The starting design was a helical minibinder of 66 residues, set against the probable bacterial endopeptidase p60, possibly a single domain of it.

Target sequence: MAKNLSGIPYVWGGTSTSGFDCSGFTQHIFRKAGISLPRTAAQQQAATTHIKNPKPGDLVFFGSPAHHVGIYAGNGYMYDAPRSGRTTGLHKIWSSKVTYHRAH

Starting binder sequence: MESVKEEFKAYVEEEYKKAGDKSIEAMILIALSFFSRYREENEDDSEELLDFIIEYAIEFFRRNNQ

Here is the predicted structure of the unmutated complex.
């Protein structure tokens, strides 16, 4: 019987399947890919390279210092854990004031 | 679960061959695009599947780029 087939909820401070916050989500995904990212969005922004011409798979940061982060999917979309009461998934980038960074 | 894992293995092989950008970032995106579509079609979301597809895609990349 299938288990845990529902979306993973947003939980402030979360880093696991019991819940993710935005930077916990990116940290989890990149860790599985062998890339270690620091815990917070602001730390991830500071630790990665700013890119003027982003490609899908780059990080997208909101704010400076960043208060939100996702994984750029192209065409104005990203994969992220958007906020409390929402789940991980493909979501629209809601601001034109974002920066893009490359994690490796 | 096992059949969707096999479906993903075939998917990543095809997408890797077509990809102009053969990088770790591209592989992560291949995995996430599959997961997003699977979730929409099946109305569920599994960490086990997500972890598998990410790990498999990266292992596939490393095997093919030694």
């Amino acid at each position: 019987m299938a288990k845990n087939l529902s979306g993973i909820p947003y939980v402030w401070g979360g880093t696991s399947t019991s819940g993710f916050d935005c930077s916990g989500f990116t940290q989890h995904i990149f860790r599985k890919a062998g890339i270690s990212l620091p815990r917070t969005a602001a730390q991830q922004q500071a630790a990665t390279t700013h890119i003027k011409n982003p490609k899908p798979g780059d990080l997208v940061f909101f704010g400076s210092p960043a208060h939100h982060v996702g994984i750029y999917a192209g065409n104005g979309y990203m994969y992220d854990a958007p906020r409390s009461g929402r789940t991980t998934g493909l979501h629209k980038i809601w601001s034109s004031k974002v920066t893009y960074h490359r994690a490796h | 679960m096992e059949s969707v894992k096999e479906e993903f293995k075939a998917y990543v092989e095809e997408e890797y061959k077509k990809a102009g950008d053969k990088s770790i970032e591209a592989m992560i995106l291949i995995a996430l695009s599959f997961f997003s579509r699977y979730r929409e079609e099946n109305e569920d979301d599994s960490e086990e599947l997500l972890d598998f597809i990410i790990e498999y895609a990266i292992e596939f990349f490393r095997r093919n780029n030694q």

The binder's second helix laid Ile28, Leu29 and Leu32 across a largely nonpolar target surface including Phe30, Ala33, Pro56 and Tyr79. Its third helix rested Leu50 and Ile54 on target Ile29, while its Asp51 and Glu55 formed salt bridges with target Lys32. All structures and binding outcomes described here came from computational prediction, not experiment. Each mutant was built on the baseline, the best design up to that point, and all edits refer to the binder.

## Mutant 1

With p.Leu29Gln and p.Ile54Met, the design was expected to be a weaker binder. Leu29 had covered target Pro56, Ala73 and Tyr79, and Ile54 target Ile29 and Lys32. No reliable pose emerged, but a polar amide may have suited the first patch poorly.

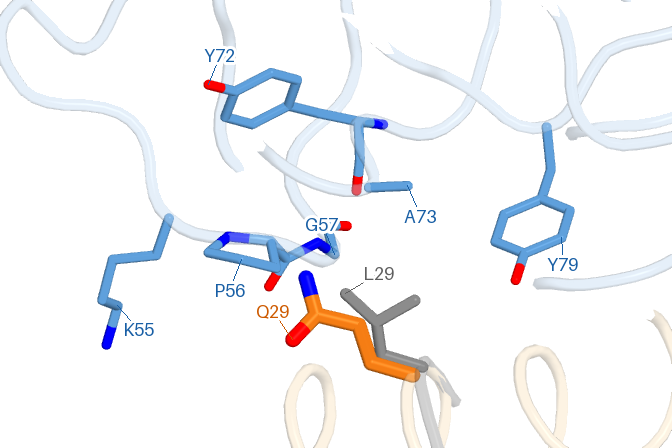
The p.Leu29Gln edit overlaid on the baseline pose near target Pro56, Ala73 and Tyr79, with the old side chain gray, the new one orange and target residues blue. Each close-up shows one of several predicted models, with close polar atoms joined by dashes; the discussion ignores those that don't recur across predictions.

## Mutant 2

A weaker binder was also predicted for p.Asp45Arg with p.Glu55Ala. The loop residue Asp45 had hydrogen-bonded to the backbone of target Ile8. The mutant could not be placed with confidence, although alanine necessarily gave up Glu55's salt bridge to target Lys32.

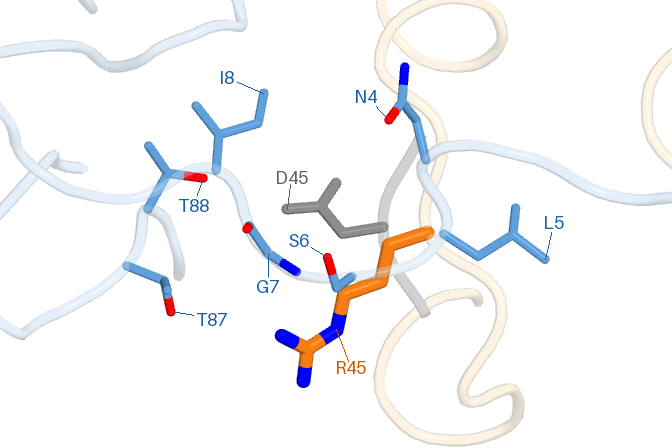
The p.Asp45Arg edit overlaid on the baseline pose near target Gly7 and Ile8.

## Mutant 3

Combining p.Glu25His and p.Ile58Thr gave what was expected to be a much stronger binder. Glu25 had met target Gly57 and His104; His25 lay against target Lys55, Gly57 and Arg102 and hydrogen-bonded to the Ala103 backbone. Thr58 still touched target Ala33, and binder Ser23 gained a hydrogen bond to target Lys55. Histidine's ability both to pack and to bond offered a plausible explanation, though neither edit was tested alone. Both entered the baseline.

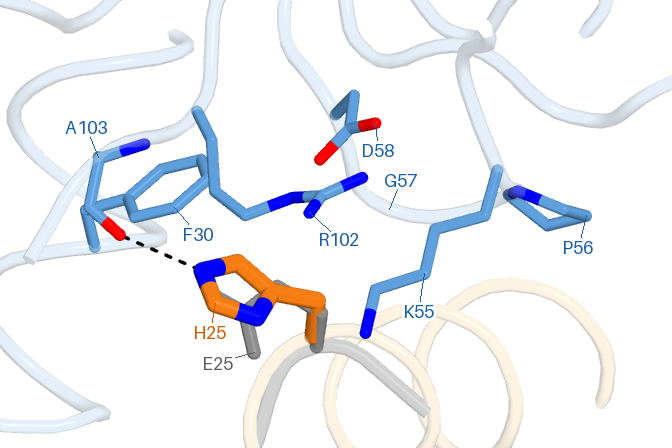
The p.Glu25His edit among target Lys55, Gly57, Arg102 and Ala103.

## Mutant 4

The pair p.Phe35Trp and p.Arg39Gln left predicted binding about the same. Both original residues had leaned on target Trp12, with Arg39 also bonding to the target's Thr88 backbone. Trp35 instead reached target Ile8 and Gln39 target Ser6, apparently an even exchange.

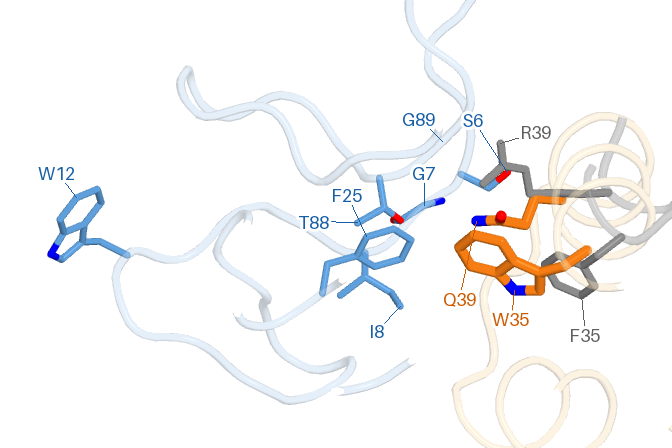
The p.Phe35Trp and p.Arg39Gln edits near target Ser6, Ile8, Trp12 and Thr88.

## Mutant 5

Little change in binding was expected from p.Glu47Leu and p.Thr58Val. Leu47 reached target Ser16 and Phe20, where glutamate had lacked a stable partner, and Val58 kept threonine's contact with target Ala33. The added packing brought no evident benefit, so the baseline stood.

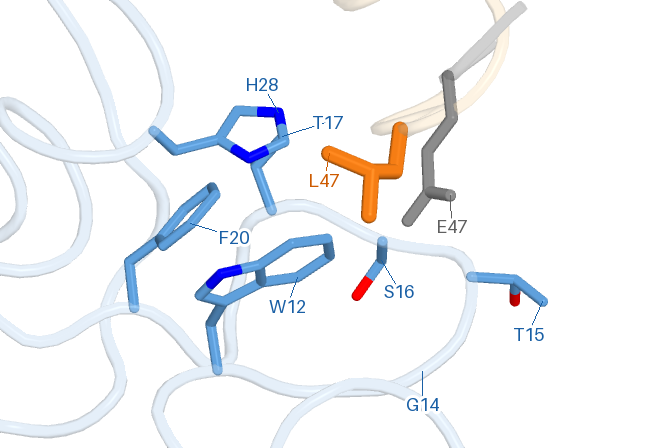
The p.Glu47Leu edit near target Ser16 and Phe20.

## Mutant 6

The mutant carrying p.Leu32Ala and p.Arg39Gln was expected to be a much weaker binder, and its pose was uncertain. Leu32 had nestled among target Trp12, Ile29, Ile71 and Tyr79, a hydrophobic site that alanine could hardly fill. Since Gln39 had been tolerated in mutant 4, the leucine was the likelier loss.

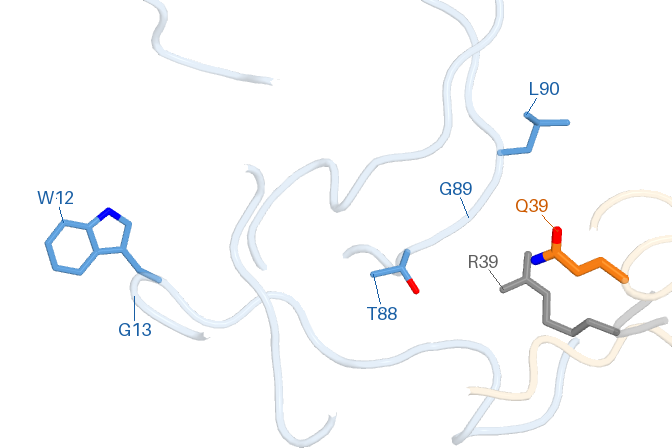
The p.Arg39Gln edit near target Trp12 and Thr88.

## Mutant 7

Together, p.His25Phe and p.Leu50Phe yielded a much weaker predicted binder, with no dependable pose. Phenylalanine's ring could not reproduce a histidine hydrogen bond near target Ala103, and it may have been too bulky where Leu50 had met target Ile29. The two effects could not be separated.

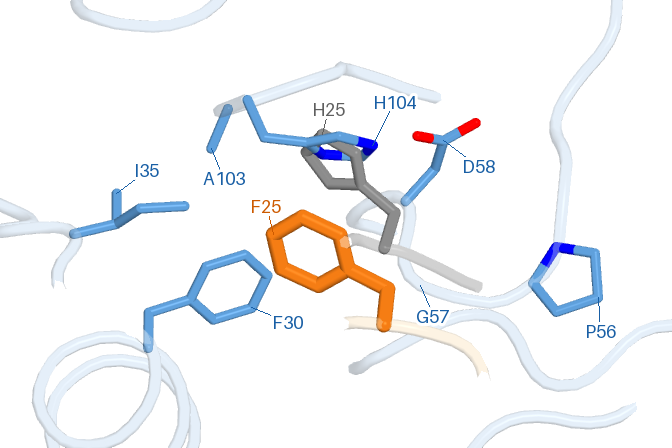
The p.His25Phe edit near target Gly57, Ala103 and His104.

## Mutant 8

Introducing p.Leu29Arg and p.Leu32Phe was likewise expected to make a much weaker binder. Both leucines had touched target Tyr79 and its nonpolar neighbours. The new pose was unresolved, but a charge at one position or a rigid ring at the other may have disrupted that fit.

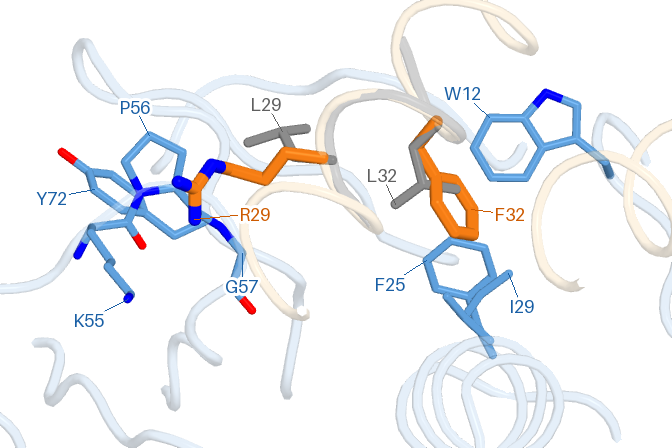
The p.Leu29Arg and p.Leu32Phe edits overlaid on the baseline pose near target Trp12, Ile29 and Pro56.

## Mutant 9

A stronger binder was expected from p.Ser36Asp with p.Glu43Gly. Ser36 had touched only target Tyr79; Asp36 kept that contact and also packed against and hydrogen-bonded to target Trp12, whose indole NH is a natural partner for a carboxylate. Loop position 43 made no lasting contact either way, favoring Asp36 as the explanation without excluding an effect of glycine on the loop. Both edits were carried forward.

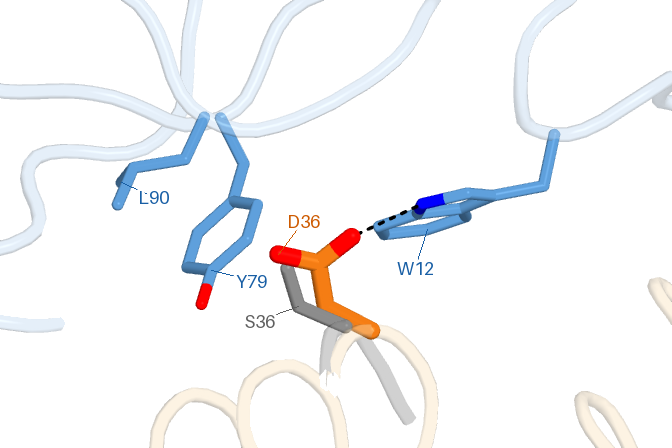
The p.Ser36Asp edit beside target Trp12 and Tyr79.

## Mutant 10

On this baseline, p.Phe35Trp and p.Arg39Gln were expected to give a weaker binder. Both positions left target Trp12, with Trp35 only grazing target Thr88 and Gln39 brushing target Ser6 and Gly7. Binder Leu32 and Asp36 lost Trp12 too. The same pair had been neutral in mutant 4, perhaps because there was then no Asp36 hydrogen bond to lose.

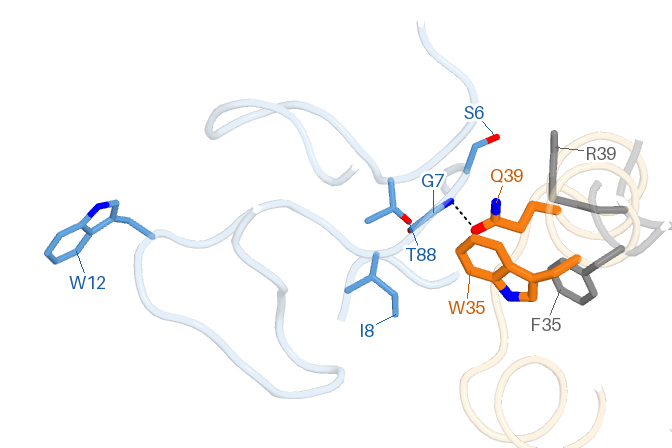
The p.Phe35Trp and p.Arg39Gln edits near target Ser6, Gly7, Trp12 and Thr88.

## Mutant 11

Predicted binding was essentially unchanged by p.Asp45Asn and p.Glu47Lys. Asp45 had by now bonded to the backbone of target Trp12, whereas Asn45 only skimmed that residue and Val11. Lys47 lost glutamate's faint contacts with target Tyr10 and His28. Neither acid appeared essential.

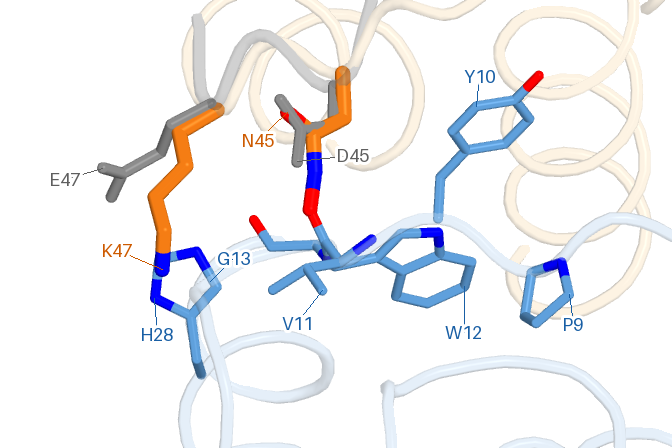
The p.Asp45Asn and p.Glu47Lys edits near target Tyr10, Val11, Trp12 and His28.

## Mutant 12

With p.Glu40Lys and p.Ile54Val, the design was expected to be neither a stronger nor a weaker binder. Position 40 had no consistent target partner before or after. Val54 retained isoleucine's contacts with target Ile29, Lys32 and Ala33, suggesting that a smaller branched side chain sufficed.

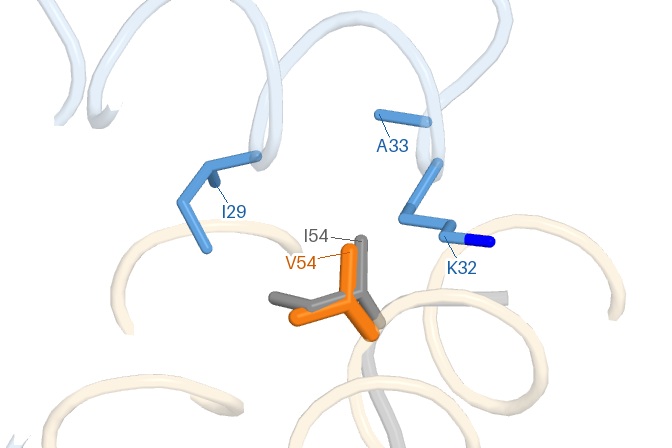
The p.Ile54Val edit against target Ile29, Lys32 and Ala33.

## Mutant 13

The combination of p.Phe35Trp, p.Asp45Ser and p.Thr58Val was expected to be a weaker binder. Val58 stayed on target Ala33, but Trp35 moved from target Trp12 to Thr88, and Ser45 lost contact with the target. As in mutant 10, binder Leu32 lost its packing on Trp12 and Asp36 its hydrogen bond, casting suspicion on the shared tryptophan edit.

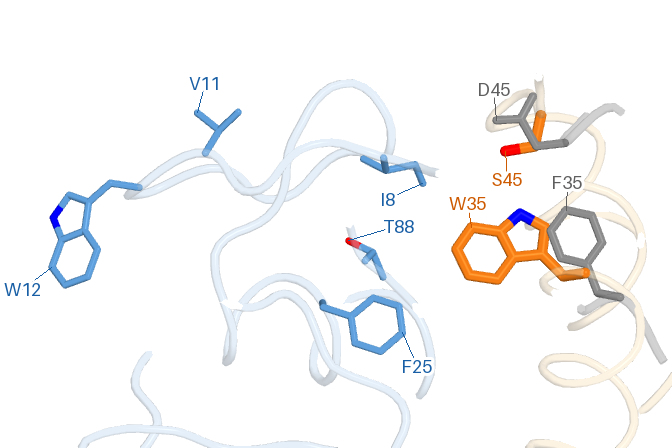
The p.Phe35Trp and p.Asp45Ser edits near target Trp12 and Thr88.

## Mutant 14

A comparable binder was predicted for p.Met1Gln, p.Arg39Gln and p.Asp45Ser. Position 1 remained without a target partner, Gln39 let go of target Trp12, and Ser45 exchanged Trp12 for target Val11. This tolerance further implicated Trp35 in mutants 10 and 13.

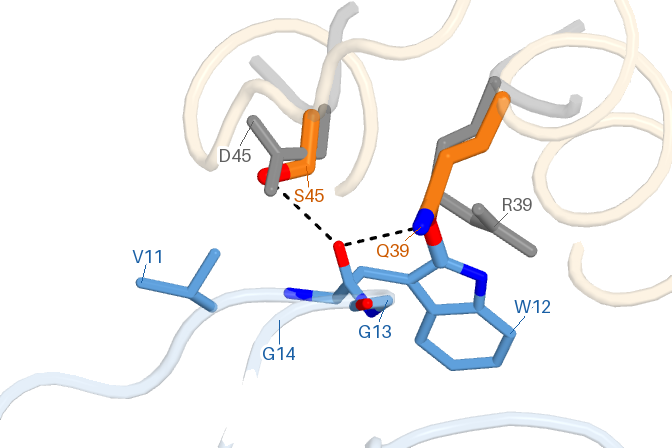
The p.Arg39Gln and p.Asp45Ser edits near target Val11 and Trp12.

## Mutant 15

The edits p.Leu32Gln and p.Glu55Arg were expected to produce a much weaker binder. No trustworthy pose was obtained, and either edit could have been responsible. Glutamine brought a polar group to Leu32's hydrophobic site, while arginine replaced a salt-bridge partner of target Lys32 with a like charge.

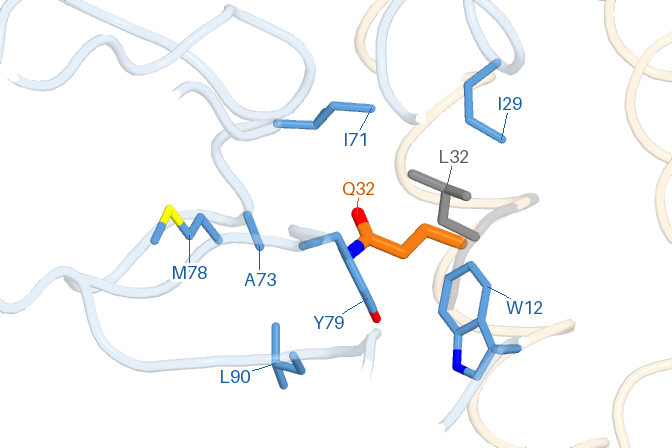
The p.Leu32Gln edit overlaid on the baseline pose among target Trp12, Ile29, Ile71 and Tyr79.

## Mutant 16

A much weaker binder was expected when p.Asp36Ile accompanied p.Asp45Ser. In a shifted pose, Ile36 packed on target Tyr79 and Gly89, but binder positions 32, 36 and 45 all lost target Trp12. Binder Arg39 regained its bond to the target's Thr88 backbone. Because Ser45 had been tolerated in mutant 14, losing the Asp36 hydrogen bond seemed the main cost.

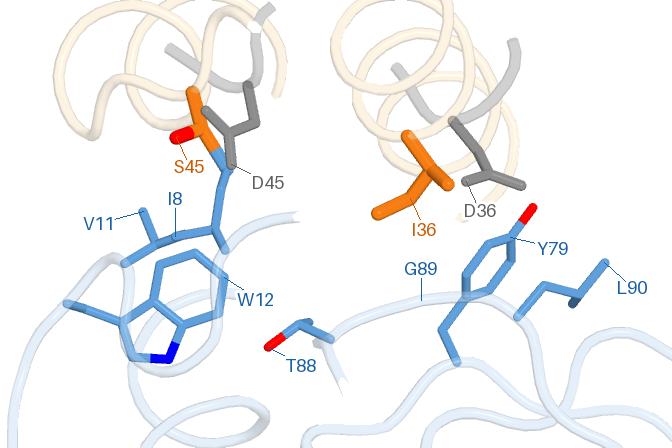
The p.Asp36Ile and p.Asp45Ser edits near target Trp12, Tyr79 and Gly89.

## Mutant 17

Pairing p.Ser33Val with p.Leu50Gln also gave a much weaker predicted binder. Val33 packed more fully than serine on target Tyr79, but Gln50 traded leucine's packing on target Trp12 and Ile29 for a hydrogen bond to target His28. The binder moved, gaining bonds to target Thr17 and Thr88 while its Asp21 and Ser23 lost theirs to target Lys55. The new bonds apparently did not compensate.

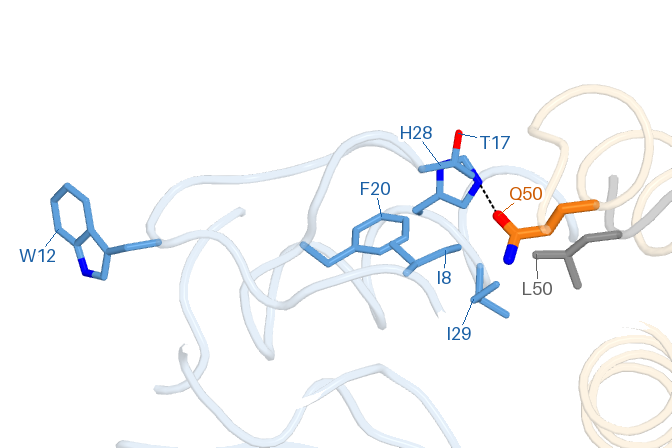
The p.Leu50Gln edit near target Trp12, His28 and Ile29.

## Mutant 18

The design with p.Arg39Met, p.Leu50Lys and p.Glu55Asp was expected to be a weaker binder. Asp55 preserved the salt bridge to target Lys32, while Met39 moved from target Trp12 to Tyr10. Lys50 kept target Trp12 and bonded to the Val11 backbone, but left Ile29. The pose shifted, parting binder Leu32 from target Ile29 and switching Asp36's hydrogen bond from target Trp12 to Tyr10. Poorer coverage of Ile29 may have contributed.

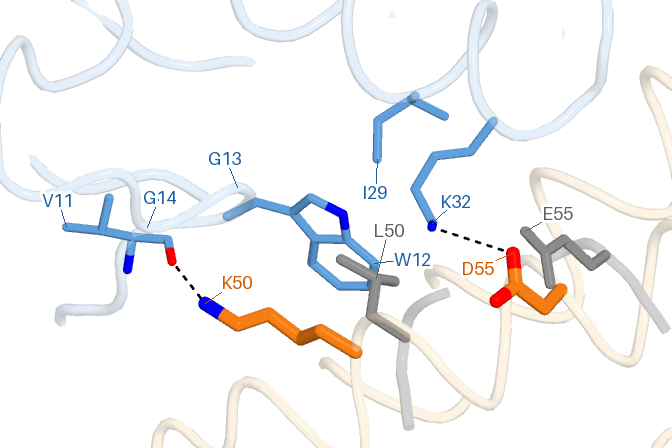
The p.Leu50Lys and p.Glu55Asp edits near target Val11, Trp12, Ile29 and Lys32.

## Mutant 19

With p.Leu29Ala, p.Arg39Gln and p.Asp45Ala, the design was expected to be a stronger binder. Ala29 kept target Pro56 but gave up Ala73 and Tyr79, Gln39 stayed on target Trp12, and Ala45 made no stable contact. Binder Ile24 and Leu32 also lost target Ile35 and Ile29, respectively. These contacts did not explain the gain, and no single edit could be credited. All three were kept.

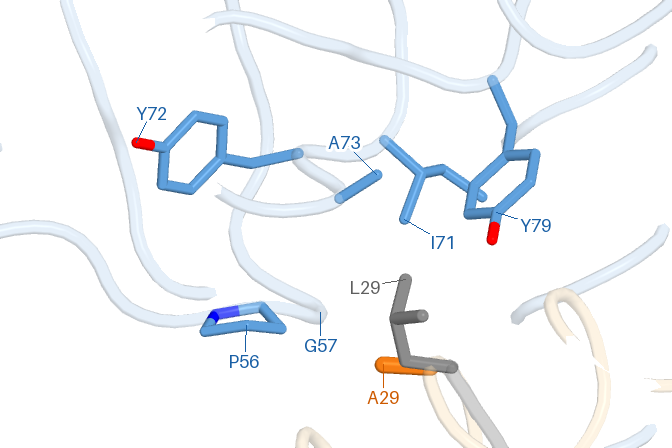
The p.Leu29Ala edit near target Pro56, Ala73 and Tyr79.

## The resulting design

Mutant 19 was the best overall, with a confidently modelled interface, and was expected to be a much stronger binder than the starting design. It carried p.Glu25His, p.Leu29Ala, p.Ser36Asp, p.Arg39Gln, p.Glu43Gly, p.Asp45Ala and p.Ile58Thr.

Final binder sequence: MESVKEEFKAYVEEEYKKAGDKSIHAMIAIALSFFDRYQEENGDASEELLDFIIEYATEFFRRNNQ

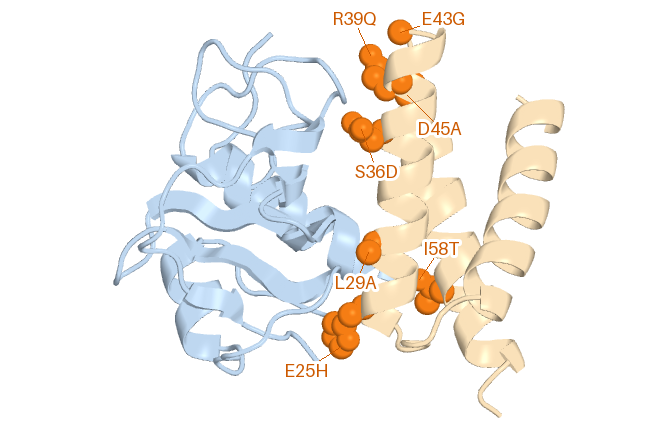
The final complex, with the target pale blue, the binder pale orange and side chains that differ from the start as orange spheres.

The predictions favored a binder built around target Trp12 and its hydrophobic neighbours, with leucine at position 32, phenylalanine at 35 and a hydrogen-bonding aspartate at 36. Leucine at 50 and isoleucine or valine at 54 covered target Ile29, while isoleucine at 28 covered target Phe30 and Ala33. At the margins, the favored designs had histidine at 25, bonded to the target's Ala103 backbone, and acids at 51 and 55 facing target Lys32. Alanine sufficed at binder position 29, and positions 39, 45, 47 and 58 tolerated some variety.

Although edits always came in combination, the predictions argued against replacing binder Leu32 or Leu50, placing long polar side chains at 29, removing the negative charge at 55, or installing tryptophan at 35 alongside Asp36. Above all, they favored preserving the packing and hydrogen bond at target Trp12 over adding contacts elsewhere.